# Side-chain substitutions in a minibinder against a clostridial acetyltransferase

A surface that mixes aliphatic side chains with carboxylates poses an awkward chemical problem: a binder must cover the nonpolar part without stranding charged groups away from water. The site examined here, on a GCN5-related N-acetyltransferase from Clostridia, was of this kind, with a helix lying beside an exposed strand edge. All structures and binding outcomes below were computed, and none was measured.

Target sequence: MRIEQAENMLQRKIIAKEVLMKLPEWFGIPSSTDEYVENSGSLPMWVAYQESEAVGFLSMKKHNDYSAEIYVMGITPNYHRQGIGKMLFEYAYEWCQSNKIEYLQVKTLDDSSKDPFYAKTREFYYSMGFRPLECFKTLWDEWNPCLVMIQKVVSEDTTVRY

Starting minibinder, 80 residues: QENKVIYFKLDLGDVRVSVLLVTPGISAKEAERRIRAIAEEYLAENPDATDDELADHLIEAIRSEDFEPAGEDAVQVTPR

Computed backbone of the complex, before any changes:
């Protein structure tokens, strides 16, 4: 299993499209999924490869000099619970450190919705060091309350990856 | 049947070829093997081929296999 940064817009869009289409329990609204796919084309993306097959990805959005967001991520279901999400996150976190990002956020479905698939997603974000900031009940729509989770990026001397 | 997204690079003499394709059934290893063979044969028969001619040939070969190129820029040829 390798993590590599995607190199071009076509690669980013097709990977996002094909992976997210396999995740209807998380991405069941076609217009929302299409928006994630389109926007991912112009965002930094890390891709998990099993040999030459793309099996997961994470798109990062930089909001300003201080703040970034995990815009969207997904892992093909057959590859869940194999540590791939953590591997993708670690690359994204290092990117945050290298770009002097101080705050990293993510948007997810709030637990008031009682969705079991997003409960697993929130558990993952807690384990990566995210904590709840605020729930925005109308940022998306009234049926999909948006929990913003946040963490501080630890600013250390530049960490060299080997 | 759900699609696989396959991405690989081939080093072919003076050039590197990146290939992005979508397939419902062929393994990543088999896709890479077939596309490498097609590219090597083409370059052997066409030693003066431009980067664009190689890319166009590979796109047409991908369409004639059990693959689909991911888009019009699915094959990119760059200097090695």
């Amino acid at each position: 299993m390798r993590i590599e940064q995607a190199e071009n817009m076509l690669q980013r869009k097709i990977i996002a499209k094909e992976v997210l289409m396999k995740l209807p329990e998380w991405f069941g609204i076609p217009s929302s999924t299409d928006e994630y796919v389109e926007n991912s084309g112009s965002l930094p993306m890390w891709v998990a490869y099993q040999e030459s097959e793309a099996v997961g990805f994470l798109s990062m959005k930089k909001h300003n000099d201080y703040s970034a967001e995990i815009y969207v991520m997904g892992i093909t279901p057959n590859y869940h619970r194999q540590g791939i999400g953590k591997m993708l996150f670690e690359y994204a976190y290092e990117w945050c450190q290298s770009n002097k990002i101080e705050y990293l956020q993510v948007k997810t479905l709030d637990d008031s919705s009682k969705d079991p698939f997003y409960a697993k997603t929130r558990e993952f974000y807690y384990s990566m060091g995210f904590r709840p900031l605020e729930c925005f009940k109308t940022l998306w729509d009234e049926w999909n309350p948006c929990l913003v989770m946040i963490q501080k990026v630890v600013s250390e001397d530049t960490t060299v990856r080997y | 049947q759900e699609n696989k997204v396959i991405y690989f690079k081939l080093d072919l003499g003076d050039v590197r070829v990146s290939v992005l394709l979508v397939t419902p059934g062929i393994s990543a290893k088999e896709a890479e093997r077939r596309i490498r063979a097609i590219a090597e044969e083409y370059l052997a028969e066409n030693p003066d081929a431009t980067d664009d001619e190689l890319a166009d040939h590979l796109i047409e070969a991908i369409r004639s296999e059990d693959f689909e190129p991911a888009g019009e820029d699915a094959v990119q040829v760059t200097p090695r």

In the starting model, the binder's first strand paired with the target's, binder Val5 and Tyr7 making backbone hydrogen bonds to target Ala54 and Ser52, respectively. Binder Val5, Leu20 and Ala70 covered a helical patch formed by target Leu10, Ile14 and Ile15. Target Glu7, Glu18, Glu51 and Glu53 lay around this region.

Each candidate carried substitutions in the binder and was compared with its parent, the best design up to that point.

## The rim at target Glu51

Our model estimated that K29Y left binding about unchanged. Binder Lys29, on the first helix, had formed a salt bridge with target Glu51, whereas the tyrosine only grazed that residue. The ion pair was apparently dispensable, as is common where water competes for both charges. The parent was retained.

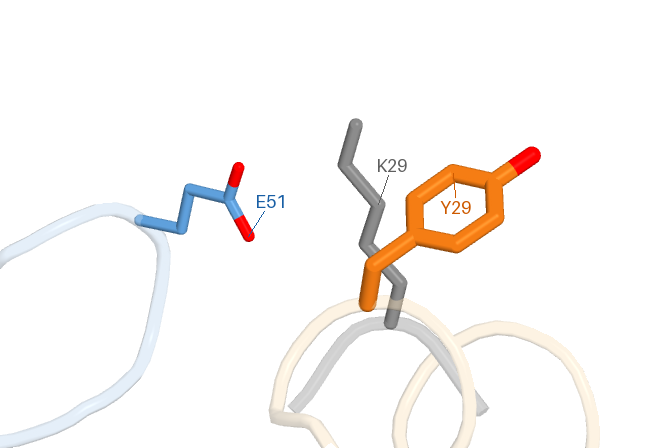
K29Y beside target Glu51, with the old side chain in gray, the new one in orange and the target in blue. Throughout, dashed lines are the polar contacts of just the one model drawn; the text goes by what most predictions agree on, which may be fewer bonds.

## The strands facing the target helix

The binder with N3E+L20V was predicted to bind far less avidly than the parent. Binder Asn3 had rested on target Glu18, and Leu20, on the second strand, on target Leu10, Gln11 and Ile14. The candidate had no reliable docked structure. A carboxylate beside Glu18 and a shorter side chain over the nonpolar patch were both plausible liabilities.

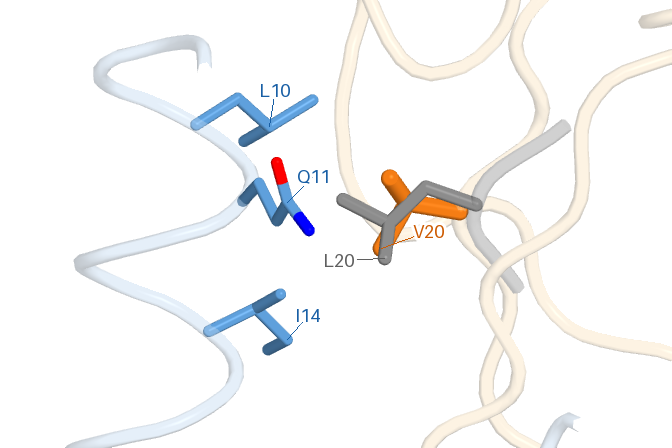
L20V with target Leu10, Gln11 and Ile14.

For K4R+V5K, computed binding deteriorated sharply, and again the binder could not be placed with confidence. Binder Lys4 had lain against target Glu53, and Val5 among target Ile14, Ile15, Glu18 and Ala54. Arginine preserved the charge at position 4, so the likelier cause was a long, charged lysine in the valine's largely nonpolar niche, although neither was tested alone.

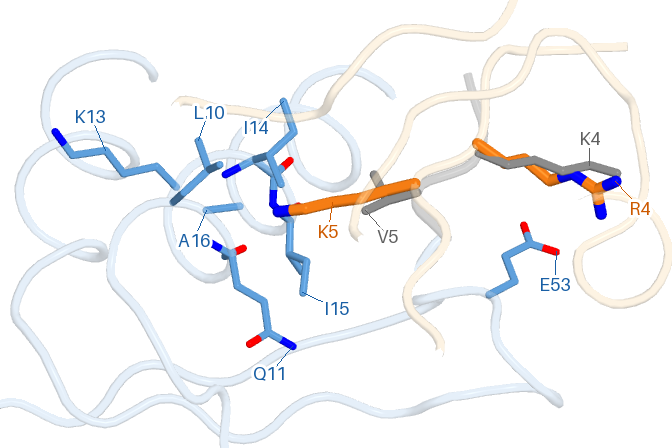
K4R+V5K laid onto the parent's pose, with target residues including Ile14, Ile15 and Glu53.

The L20Y+D73N variant showed reduced predicted binding. Tyr20 kept the leucine's contact with target Gln11 but lost Leu10 and Ile14, suggesting that the ring fitted the patch poorly. Loop residue 73 shifted from brushing target Leu10 to brushing Asn8 and Gln11. The binder's salt bridges from Lys9 to target Glu7 and from Lys29 to target Glu51 also disappeared.

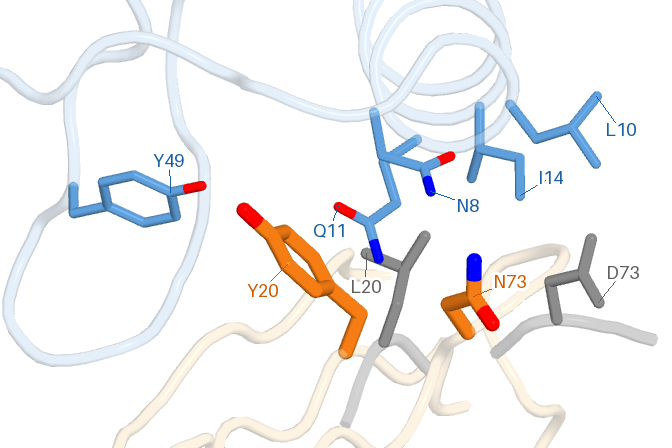
L20Y+D73N with target Asn8, Leu10, Gln11, Ile14 and Tyr49.

## The amino terminus and neighbouring contacts

With Q1N+D73V in place, predicted binding rose. Binder Gln1 had made no persistent contact, but Asn1 hydrogen-bonded to target Glu18 and lay against Lys22. Val73 gave up the aspartate's faint contact with target Leu10. Elsewhere, binder Val22 settled onto target Glu18, and binder Glu72 onto target Ile14. The shorter terminal amide may have helped to seat the binder, though the pair of changes left this unproven. This candidate became the parent.

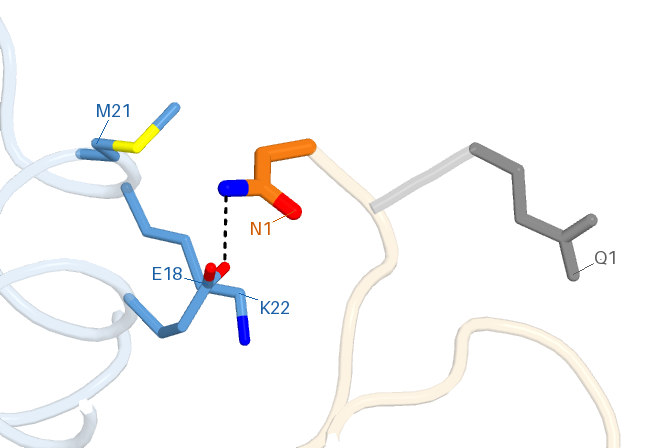
Q1N with target Glu18, Met21 and Lys22, the previous binder laid onto the candidate's pose.

The complex bearing N3Q+L20M was predicted to be looser than the parent's. Binder Gln3 preserved the backbone hydrogen bond to target Lys22, and Met20 added target Gln11 to the leucine's contacts with Leu10 and Ile14. The contacts did not explain the decline; one possibility was the cost of ordering more flexible side chains.

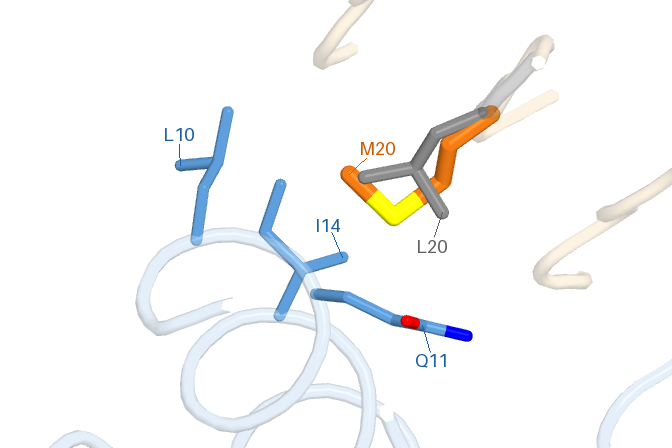
L20M with target Leu10, Gln11 and Ile14.

## The binder's third strand

Our model estimated that Q76E boosted binding. Neither glutamine nor glutamate at this position held any lasting contact with the target. The gain was therefore presumably indirect, perhaps through the binder's own conformation or charge distribution. The substitution was carried forward, giving a parent with Q1N+D73V+Q76E.

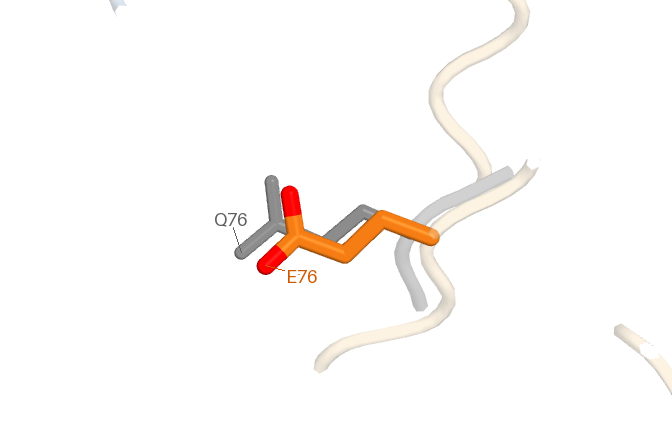
Q76E, with no target residue near enough to be drawn.

## The strand pairing and the adjoining patch

The binder with K9R+A28N was expected to bind much less avidly than the parent. Arg9 extended the lysine's salt bridge with target Glu7 to Glu4 as well. On the binder's first helix, Ala28 had touched target Ser52 and Glu53, whereas Asn28 touched only Ser52. Binder Phe8 lost target Ser52, Leu20 lost target Leu10, and Asn3 lost its hydrogen bond to target Glu18. The larger residue at 28 may have disturbed the fit along the strand, and the added ion pair did not rescue it.

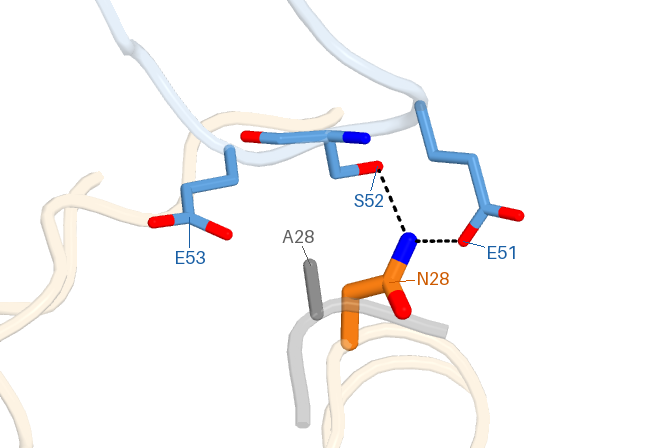
A28N with target Glu51, Ser52 and Glu53.

For K4P+Y7H, predicted binding deteriorated. Pro4 still touched target Glu53, but proline lacks a backbone NH and can distort a strand. Binder Tyr7 had hydrogen-bonded to target Glu7 while lying against Gln11 and Tyr49. The smaller His7 hydrogen-bonded to Tyr49 instead and no longer engaged Glu7 or Gln11, which binder Ser18 took up. The backbone bond to target Ser52 survived, but binder Val5 lost target Ile14. Either substitution could have been responsible.

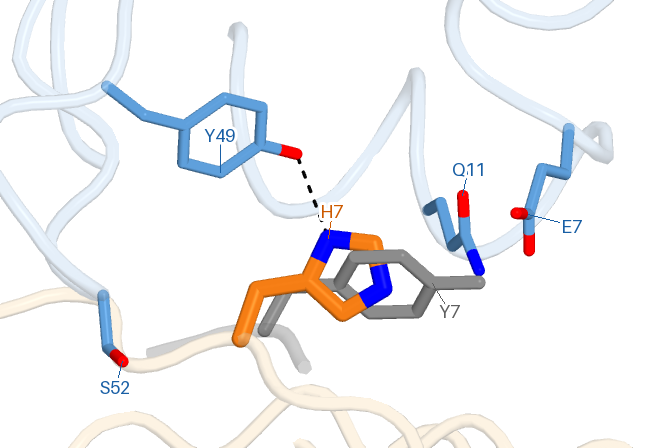
Y7H with target Glu7, Gln11, Tyr49 and Ser52.

The L20F+V22A variant showed greatly reduced binding in the model. Phe20 lay against target Gln11, Ile14 and Ile15 but, like tyrosine before it, missed Leu10. Ala22 lost the valine's contact with target Glu18 and only skimmed Ile14, while binder Tyr7 came off target Gln11. Enlarging one second-strand residue and trimming the other probably spoiled the match to the target helix.

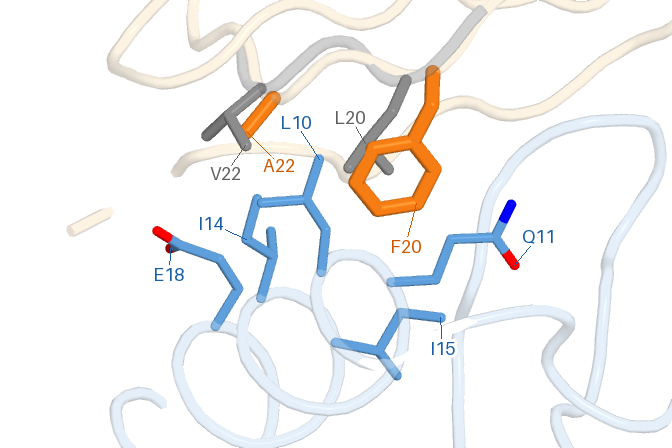
L20F+V22A with target Leu10, Gln11, Ile14, Ile15 and Glu18.

## Outlying helix and loop positions

With A37E in place, computed binding stayed about level. This position on the binder's first helix made no sustained target contact as either residue. Added negative charge was thus not a general route to improvement, and the parent was kept.

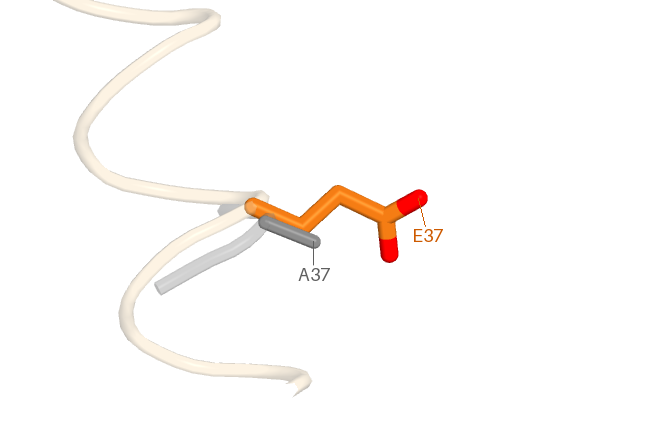
A37E, with no target residue within drawing range.

The complex bearing R33E+V73D was predicted to be tighter than the parent's. Position 33, on the first helix, did not engage the target before or after the charge reversal. Restoring Asp73 recovered a marginal contact with target Leu10, and binder Leu20 regained target Gln11. These small shifts offered no clear explanation, but the result indicated that Val73 was not essential. The candidate became the parent, now differing from the start by Q1N+R33E+Q76E.

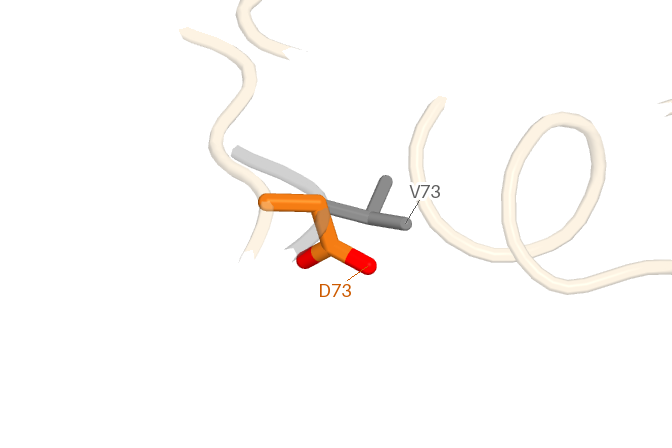
V73D, with no target residue close enough to appear.

Our model estimated that N1Q+E60D greatly diminished binding. In this parent, binder Asn1 only lightly touched target Glu18, Met21 and Lys22, and Gln1 lost even that. Position 60, on the second helix, made no stable contact in either form. Binder Val22 left target Glu18 and binder Glu72 left target Ile14, undoing contacts that had arrived with Asn1. This supported a role for the asparagine without excluding an effect of Asp60.

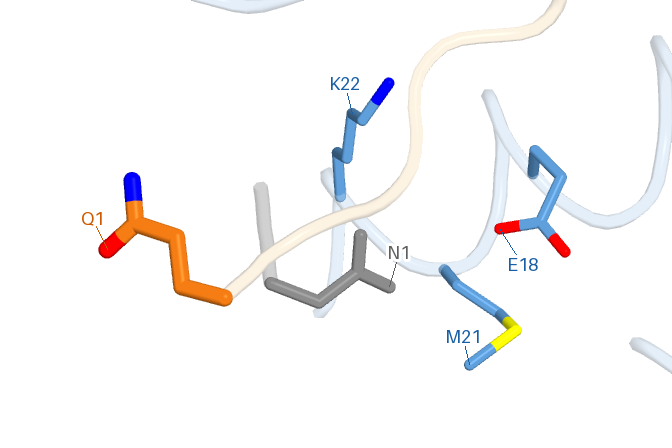
N1Q with target Glu18, Met21 and Lys22.

## The first strand and the edge at target Ser52

The binder with Y7R was predicted to bind less avidly than the parent. Arg7 formed salt bridges with target Glu4 and Glu7 and kept both the Tyr49 contact and the backbone bond to Ser52. It lost the ring's contact with target Gln11, however, and binder Val5 withdrew from target Ile14 and Ile15. This single substitution suggested that the packing supported by tyrosine was worth more than extra ion pairs.

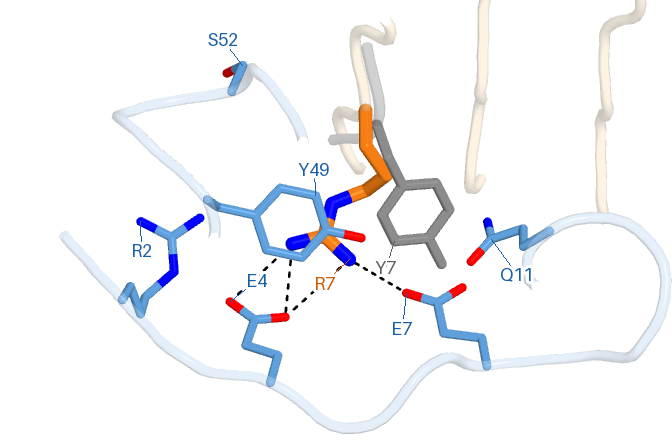
Y7R with target Arg2, Glu4, Glu7, Gln11, Tyr49 and Ser52.

For K4M+I6E, predicted binding deteriorated severely. Met4 still lay against target Glu53 but offered it no positive charge. Binder Ile6 had merely grazed target Ser52, whereas Glu6 hydrogen-bonded to Ser52 and the Glu53 backbone, bringing its carboxylate close to that of Glu53. Binder Glu32 lost its own hydrogen bond to target Ser52, and Val5 lost target Ile15. Repulsion, with no lysine left at position 4 to temper it, was a reasonable explanation.

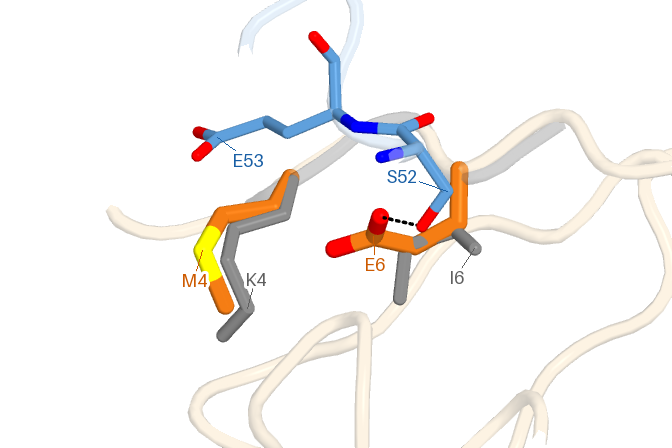
K4M+I6E with target Ser52 and Glu53.

The F8H variant showed much weaker predicted binding. His8 kept the phenylalanine's contact with target Ser52 and added a hydrogen bond to it, while binder Glu72 lost target Ile14. The contacts hardly accounted for so large a decline. A smaller, more polar ring may have supported the binder's own packing less well.

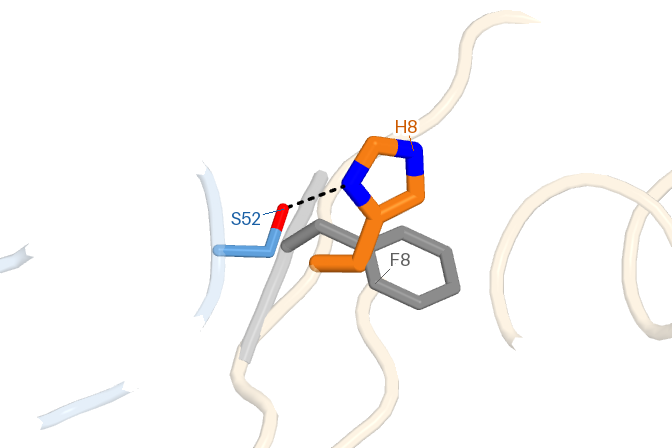
F8H beside target Ser52.

With I6V+A28V in place, computed binding fell steeply. Both valines packed against target Ser52, which Ile6 had only brushed and Ala28 had already contacted. Binder Phe8 lost that serine, Val22 moved from target Glu18 to Ile14, and Glu72 lost target Ile14. As with asparagine, a residue larger than alanine at 28 may have shifted the binder, although both enlargements came with a second substitution.

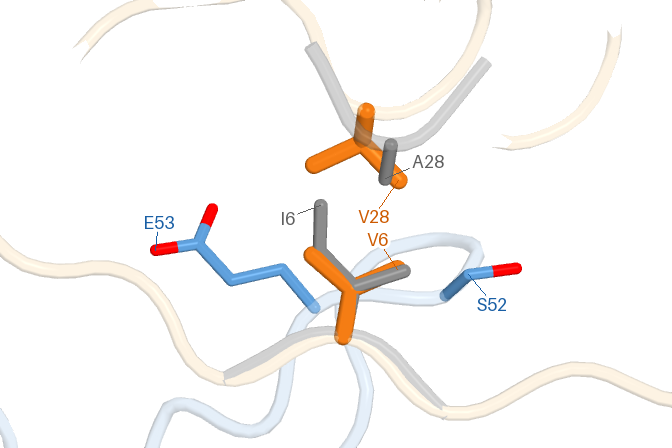
I6V+A28V with target Ser52 and Glu53.

The complex bearing Y7F+V22E was predicted to be far looser than the parent's. Phe7 preserved the ring contacts with target Gln11 and Tyr49 but, lacking a hydroxyl, could not hydrogen-bond to Glu7. Glu22 touched target Ile14 and set a negative charge next to target Glu18, which lost its hydrogen bond from binder Asn3. The missing hydroxyl and the like-charge pairing could each have contributed.

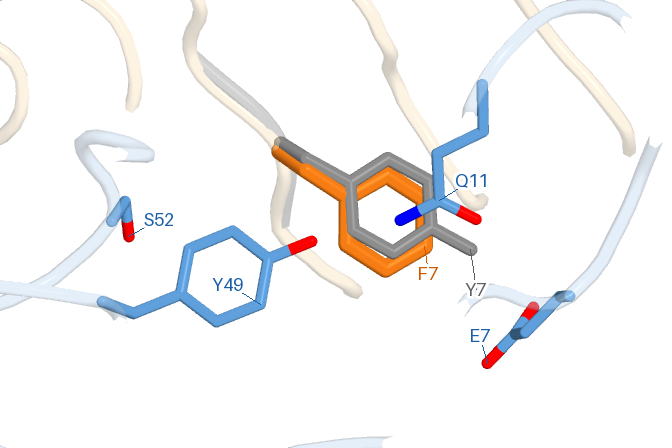
Y7F with target Glu7, Gln11, Tyr49 and Ser52.

## Requirements of the site

The best design overall carried Q1N+R33E+Q76E. It had a confidently modelled interface and was predicted to bind far better than the starting minibinder.

Final sequence: NENKVIYFKLDLGDVRVSVLLVTPGISAKEAEERIRAIAEEYLAENPDATDDELADHLIEAIRSEDFEPAGEDAVEVTPR

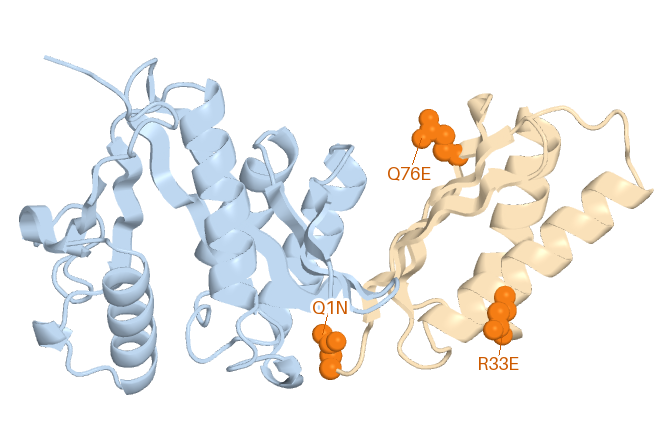
The whole final complex, with the target in pale blue, the binder in pale orange and side chains that differ from the start as orange spheres.

The predictions favored a binder strand paired with target Ser52 and Ala54, presenting a compact nonpolar valine at position 5 to target Ile14 and Ile15. Tyrosine suited position 7, with its ring against target Gln11 and Tyr49 and its hydroxyl available to Glu7. Phenylalanine was preferred to histidine at position 8. Over the target helix, the favored design had Leu20 on Leu10, Gln11 and Ile14, with Val22 and Asn3 beside Glu18. No candidate replacing Leu20 matched its parent, though each also carried another change.

Around this centre, the favored binder kept Lys4 beside target Glu53, Lys9 paired with target Glu7, and a small Ala28 and hydrogen-bonding Glu32 at target Ser52. Binder Glu72 lay against target Leu10 and Ile14. Asn1, Glu33 and Glu76 accompanied the predicted gains without firm contacts in the final model, and only Glu76 was tested alone.

The predictions argued against charge at position 5, aromatic rings at 20, added bulk at 28, and carboxylates near target Glu18 or Glu53, though these inferences rested on paired substitutions. They also disfavored trading close packing for extra salt bridges or hydrogen bonds.